# Reading a minibinder interface on a DUF1858 protein

The surface our binder covers is a mostly helical patch on a DUF1858 domain-containing protein from Syntrophotalea. It runs from an aspartate, across a stretch containing valine, phenylalanine and methionine, to a histidine and a tyrosine. The 92-residue binder meets it mainly through helices 2 and 4.

Target sequence: MKKHIINGEMKIWDVIQDYPETYGIFRQFGYPDIRKGDTAVTSHFMKLRTAAHAYHIDLDKLLEALNDAIAGHDRGACATRH

Starting binder: SSELRRELMRMLEEIKKLLKEGKNPLPVLPRFFRLLLNASREIQREAIEILKEILEELGYDDLFEMVEEFEDYYEELMKRREEGGGEEEFAQ

Modelled complex:
């Protein structure tokens, strides 16, 4: 089974739709709240690499955090904790 | 409409001012793009050309690329409309 790897060519909206757990990570790195209408618009077309550059976010650190979040989910251990 | 065109031009002036002052225009840009989606093709082309000139002159390559990403997204939306897609896809 292959892991889904988030990369800089993916759009912000698509990442969050596929992996809702990543929403908080974007906020932690300084991206505006996508639930606000204007930001929702840009999230539909802006790629992660473009957003990182525009908002002065370290793309490599953002991608690492995003992929760590889905890898932890993928390990299953968190979902089966007692 | 002429009201929408005037608002877009006002926002372009605000964006230019922010960039010349070294300030981040991103609080204004999402609204600009949202309004741009509602504009006629002619108004869109005019506003985008002006924005690209500002960004190129001031050397904001990151923001210039964001404008190009909008253009690609808009073309995709128009293609969907021609194939029977509704305009409401974005408004959800």
């Amino acid at each position: 089974m292959k892991k889904h790897i988030i990369n800089g060519e993916m759009k912000i909206w698509d990442v969050i739709q596929d992996y809702p757990e990543t929403y908080g990570i974007f906020r932690q790195f300084g991206y505006p709240d996508i639930r606000k209408g204007d930001t929702a618009v840009t999230s539909h077309f802006m790629k992660l690499r473009t957003a990182a550059h525009a908002y002065h976010i370290d793309l490599d650190k953002l991608l690492e955090a995003l992929n760590d979040a889905i890898a932890g989910h993928d390990r299953g251990a968190c979902a089966t904790r007692h | 409409s002429s009201e929408l065109r005037r608002e877009l031009m006002r926002m372009l002036e605000e964006i230019k001012k922010l960039l010349k002052e070294g300030k981040n225009p991103l609080p204004v840009l999402p609204r600009f793009f949202r309004l741009l989606l509602n504009a006629s093709r002619e108004i869109q082309r005019e506003a985008i050309e002006i924005l690209k000139e500002i960004l190129e002159e001031l050397g904001y390559d990151d923001l210039f690329e964001m404008v190009e990403e909008f253009e690609d997204y808009y073309e995709e939306l128009m293609k969907r409309r021609e194939e029977g897609g509704g305009e409401e896809e974005f408004a959800q």

All structures and outcomes here are computed, with effects judged by comparing predicted interfaces rather than by experiment. Each design is built from, and compared with, the best so far, called the working design. Residues belong to the binder unless labelled as the target's.

## D62Q and E65G

With D62Q and E65G, the design ranks about level with the start. Both sit in helix 4. Q62 rests against target H53 as the aspartate does, while G65 gives up a salt bridge to target R49 and only grazes target T50. That bridge seems dispensable, but neither mutation is kept.

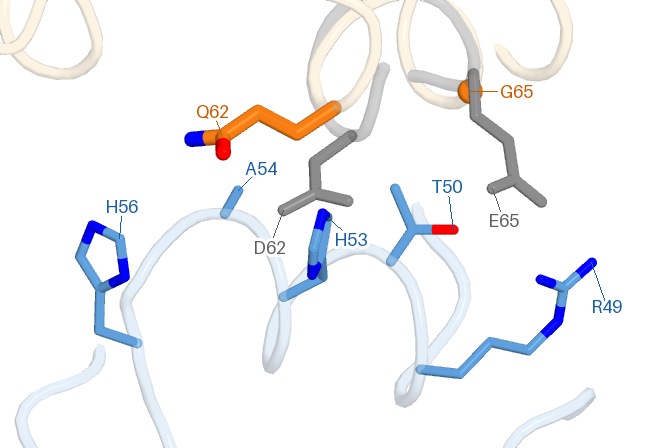
D62Q and E65G near target R49, T50 and H53, with old side chains gray, new ones orange and target residues blue. In every panel, a dashed line is a polar contact in that particular model; some don't hold up in repeat predictions, and the text doesn't count them.

## M66N and Y73N

M66N with Y73N is predicted to impair binding severely. In helix 4, M66 lies against target M46, and Y73 against target H44 and F45. With two small polar side chains instead, the model cannot place the binder reliably. Lost hydrophobic contact is a likely cause, though either mutation could be responsible.

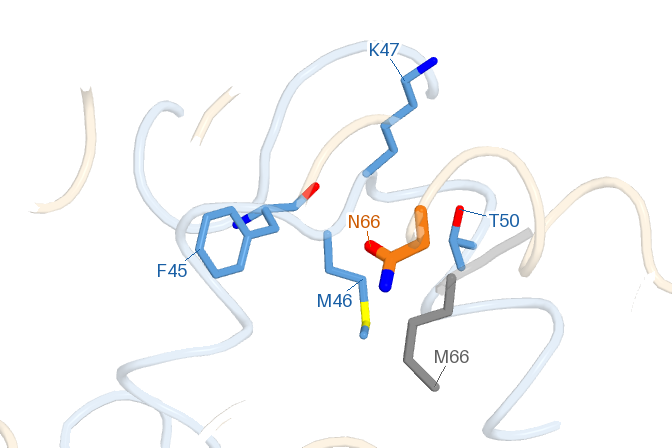
M66N beside target F45, M46, K47 and T50.

## D62S and E69P

Predicted affinity falls with D62S and E69P, and the binding arrangement becomes uncertain. D62 touches target H53, while E69 contacts target F45 and hydrogen-bonds to target T50 and the target K47 backbone. Proline cannot make those bonds and may bend helix 4, although the serine could also contribute.

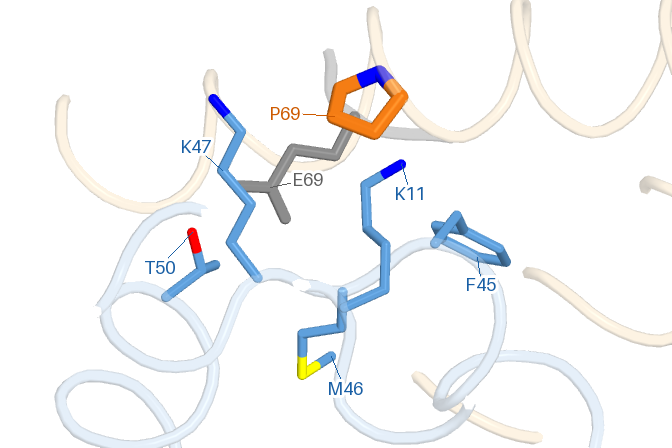
E69P beside target F45, K47 and T50.

## R31P

R31P leaves the ranking essentially unchanged. Proline touches target D38 just as arginine does, suggesting that this helix 2 position needs no positive charge. It is R34 that forms the salt bridge to that aspartate. R31 stays.

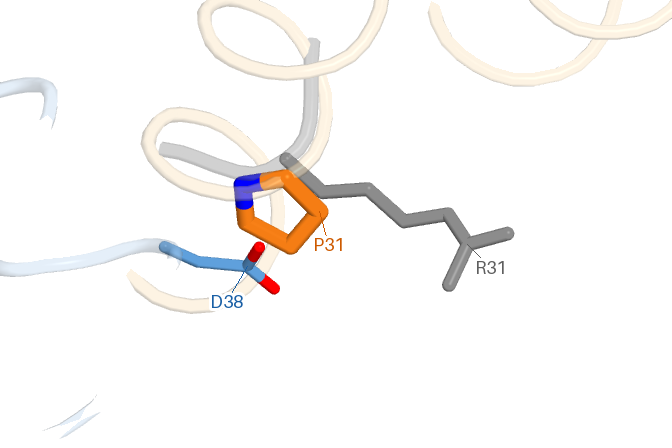
R31P next to target D38.

## F33G and F70Y

The design carrying F33G and F70Y is far less likely to bind, by the model, which finds no dependable placement. F33 in helix 2 covers target T42 and F45, and F70 meets target F45 from helix 4. Glycine removes one ring and tyrosine adds a hydroxyl to the other; either could disturb this cluster.

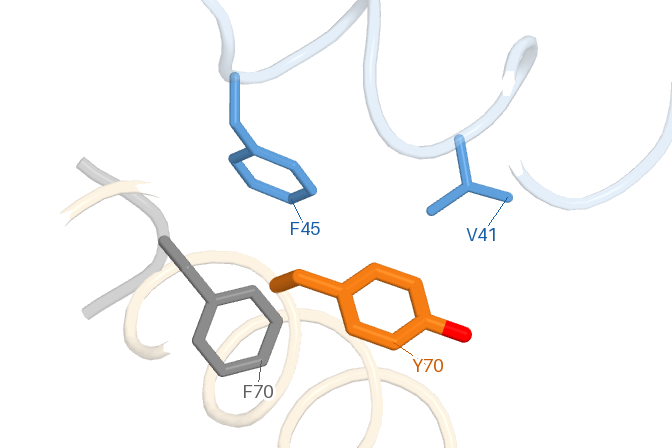
F70Y near target V41 and F45.

## L26W and F33N

L26W plus F33N ranks far lower, with no trustworthy complex to inspect. The loop residue L26 normally lies against target A54 and Y55, where tryptophan might be too bulky. Asparagine, meanwhile, takes away the ring facing target T42 and F45. The two effects cannot be separated.

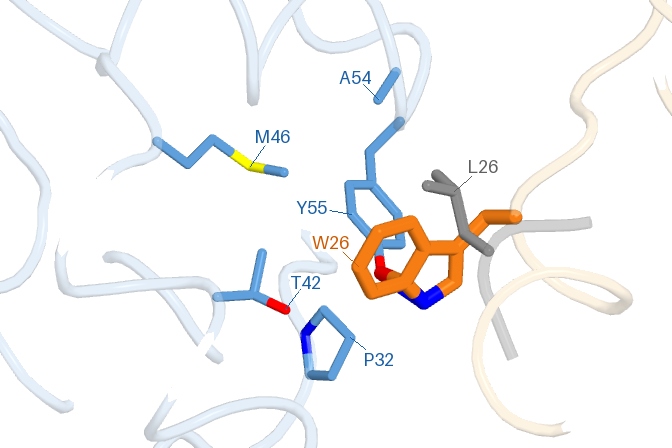
L26W among target P32, A54 and Y55.

## D61E and Y73F

D61E and Y73F together are predicted to improve binding. Position 61 in helix 4 has no lasting target contact either way. F73 still meets target H44 and F45, so the hydroxyl looks unnecessary.

Elsewhere, the K23 backbone hydrogen-bonds to target H56, and N24 settles against target Y55, bonding to its backbone. L26 leaves target A54 and P30 leaves target T42. Neither mutation can take sole credit, and both enter the working design.

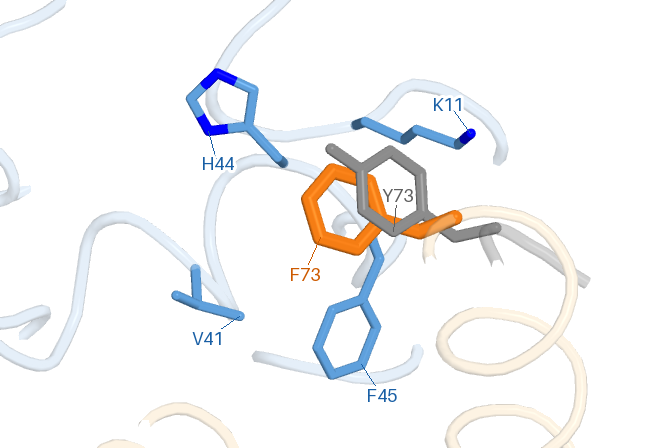
Y73F beside target V41, H44 and F45.

## E65P

Predicted affinity rises with E65P, which is carried forward. The salt bridge to target R49 disappears, and proline only brushes target T50. The recent K23 and N24 contacts go, while L26 regains target A54 and P30 regains target T42. Proline may subtly reposition helix 4, but the contacts do not clearly explain the gain.

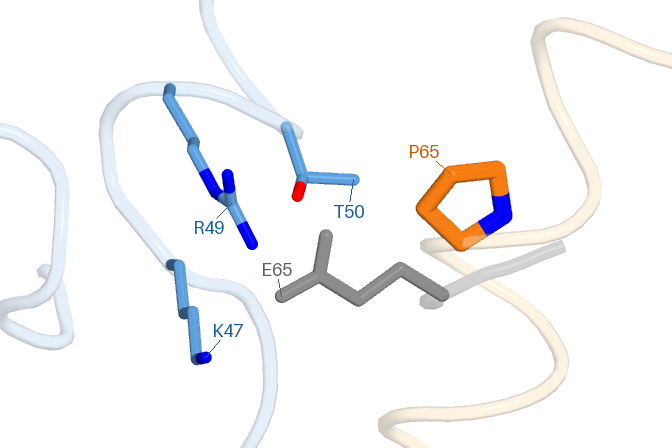
E65P near target K47, R49 and T50.

## E69D

E69D ranks far below the working design. Aspartate keeps the charge and the hydrogen bonds to target T50 and the target K47 backbone, but no longer nestles against that threonine. It is one carbon shorter, so glutamate's reach probably matters: the same bonds can survive in a poorer fit.

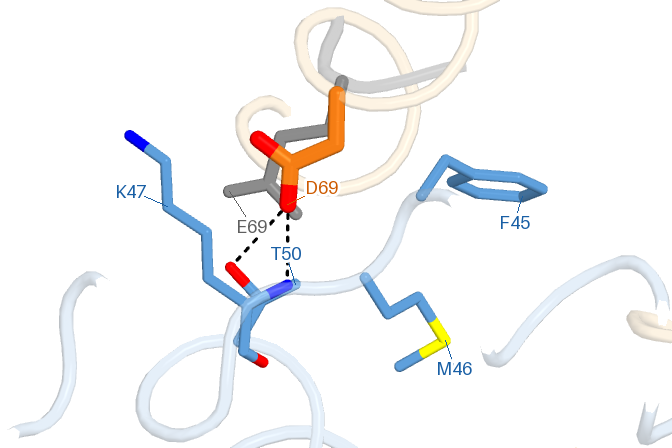
E69D facing target F45, K47 and T50.

## F70K and F90Q

Combining F70K and F90Q sharply lowers predicted affinity and leaves the binder's position unresolved. F70 normally touches target F45, and F90, in a loop near the chain's end, covers target V41 and H44. Charged or polar replacements plausibly suit these surfaces poorly, though their shares are unknown.

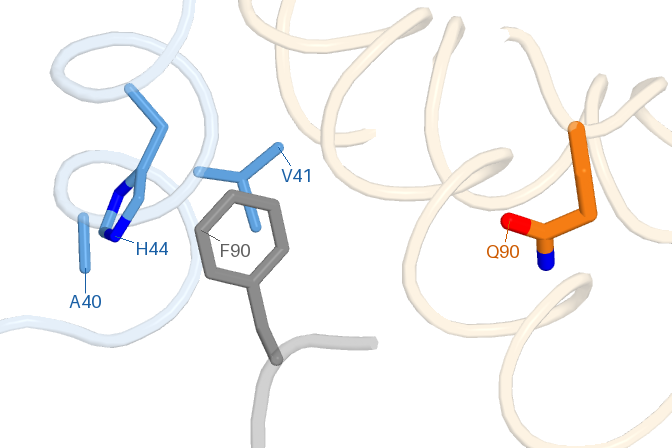
F90Q, overlaid on the earlier design's pose, near target A40, V41 and H44.

## R31H

R31H makes no appreciable difference to predicted binding. Histidine keeps the contact with target D38 and adds a hydrogen bond to it. On a polar surface, such a bond may merely replace one to water. The working design retains arginine.

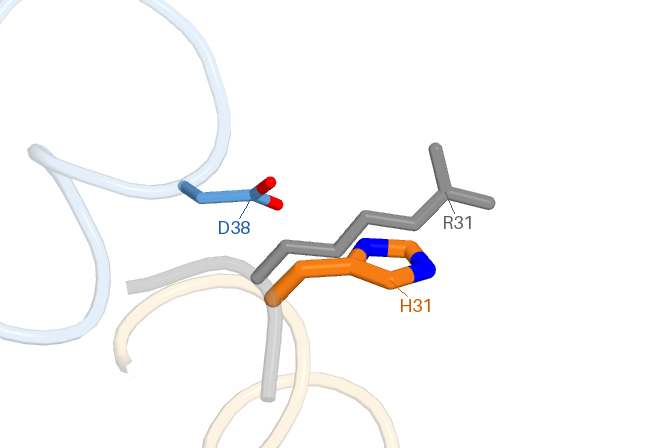
R31H next to target D38.

## D62N and F90M

With D62N and F90M, the design is less likely to bind, by the model. N62 still touches target H53 but lacks the hydrogen bond D62 now makes to it. M90 does not hold phenylalanine's contacts with target V41 and H44, and L37 also loses target V41. Any of these losses could contribute.

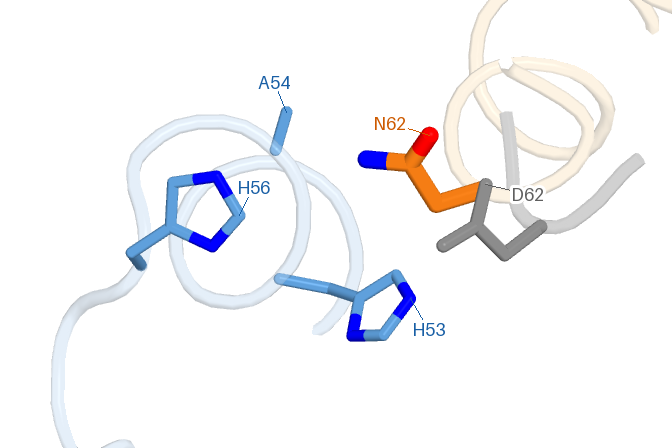
D62N near target H53, A54 and H56.

## F70M and F73W

The F70M and F73W pair ranks lower. M70 remains against target F45, while W73 keeps target H44 and F45 and also reaches target V41. The extra contact brings no net benefit, perhaps because tryptophan crowds the site or methionine fits less snugly than a ring.

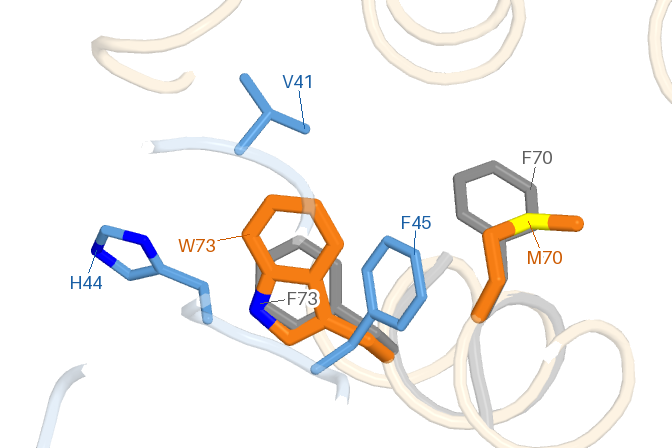
F70M and F73W around target V41, H44 and F45.

## F70L

F70L alone is predicted to impair binding greatly. Leucine still touches target F45, so the contacts offer little explanation. Hydrophobicity is apparently not enough, and phenylalanine's size and flat shape may be what this position needs.

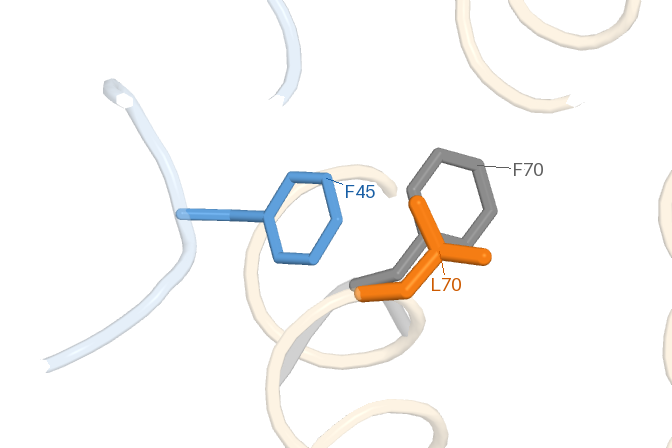
F70L against target F45.

## M11L and D62G

The design with M11L and D62G ranks higher and becomes the working design. Position 11 in helix 1 has no stable target contact before or after. G62 loses the hydrogen bond to target H53 and scarcely touches it, so that bond appears expendable.

N24 recovers its contact and backbone hydrogen bond with target Y55, L26 trades target A54 for target P32, and P30 leaves target T42. Either mutation could drive this resettling.

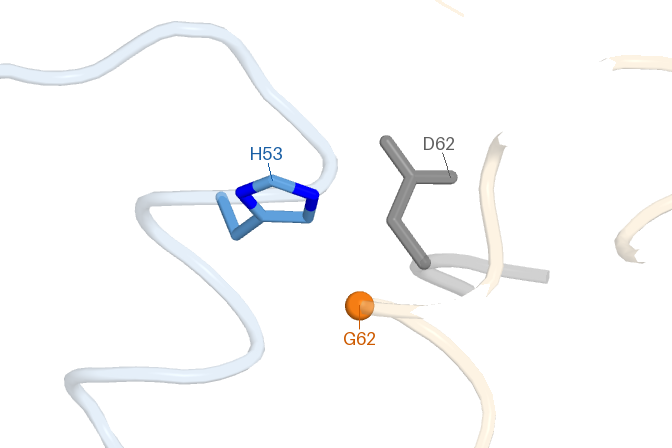
D62G beside target H53.

## F33L

Predicted affinity drops steeply with F33L, and no convincing complex emerges. Leucine replaces the ring that spans target T42 and F45. This single mutation isolates position 33 and, consistent with the glycine and asparagine designs, suggests that a large aromatic side chain is needed.

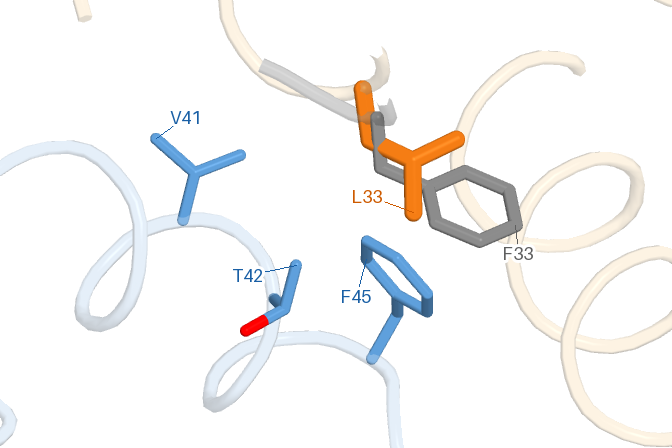
F33L near target V41, T42 and F45.

## L63F

L63F makes the design much less likely to bind, by the model. Both side chains reach from helix 4 to target H53 and A54, and N24 even gains a contact with target H56. These contacts do not explain the decline; the ring may simply be too large.

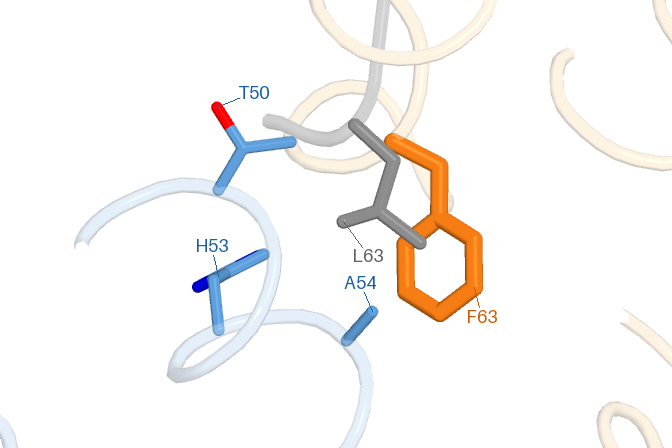
L63F beside target T50, H53 and A54.

## L29M

L29M ranks much lower. From helix 2, leucine lightly touches target T42, A54 and Y55, whereas methionine holds no consistent contact. Such faint contacts hardly account for the effect, so branched leucine may also support the binder's own packing.

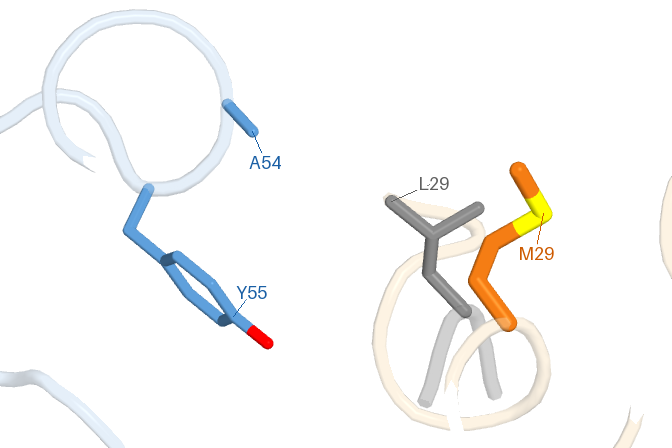
L29M near target A54 and Y55.

## What this target wants from a binder

The best design carries M11L, D61E, D62G, E65P and Y73F. It ranks far above the start, and its predicted interface is confident.

Final binder: SSELRRELMRLLEEIKKLLKEGKNPLPVLPRFFRLLLNASREIQREAIEILKEILEELGYEGLFPMVEEFEDFYEELMKRREEGGGEEEFAQ

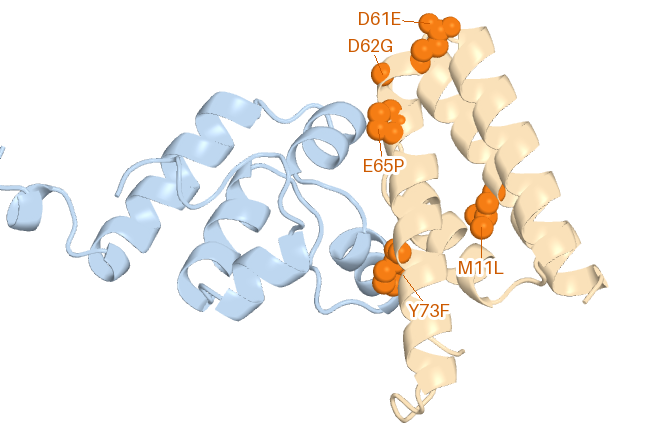
The final complex, with the target pale blue, the binder pale orange and side chains that differ from the start as orange spheres.

The predictions favor phenylalanines around target F45. Evidence is strongest at 33 and 70, where even leucine fares badly. F73 and F90 extend this cover to target H44, and M66 meets target M46, though these positions were only changed in pairs. Position 69 favors glutamate, long enough to lie against target T50 while bonding to it and the target K47 backbone. Positions 29 and 63 favor leucine.

At the edges, N24, P25 and L26 meet target Y55, while R34 pairs with target D38. Position 31 is tolerant, and neither 62 nor 65 needs an acidic side chain.

The predictions argue against shrinking the central rings or making them polar, shortening E69, enlarging L63, or assuming that an added contact means a better design.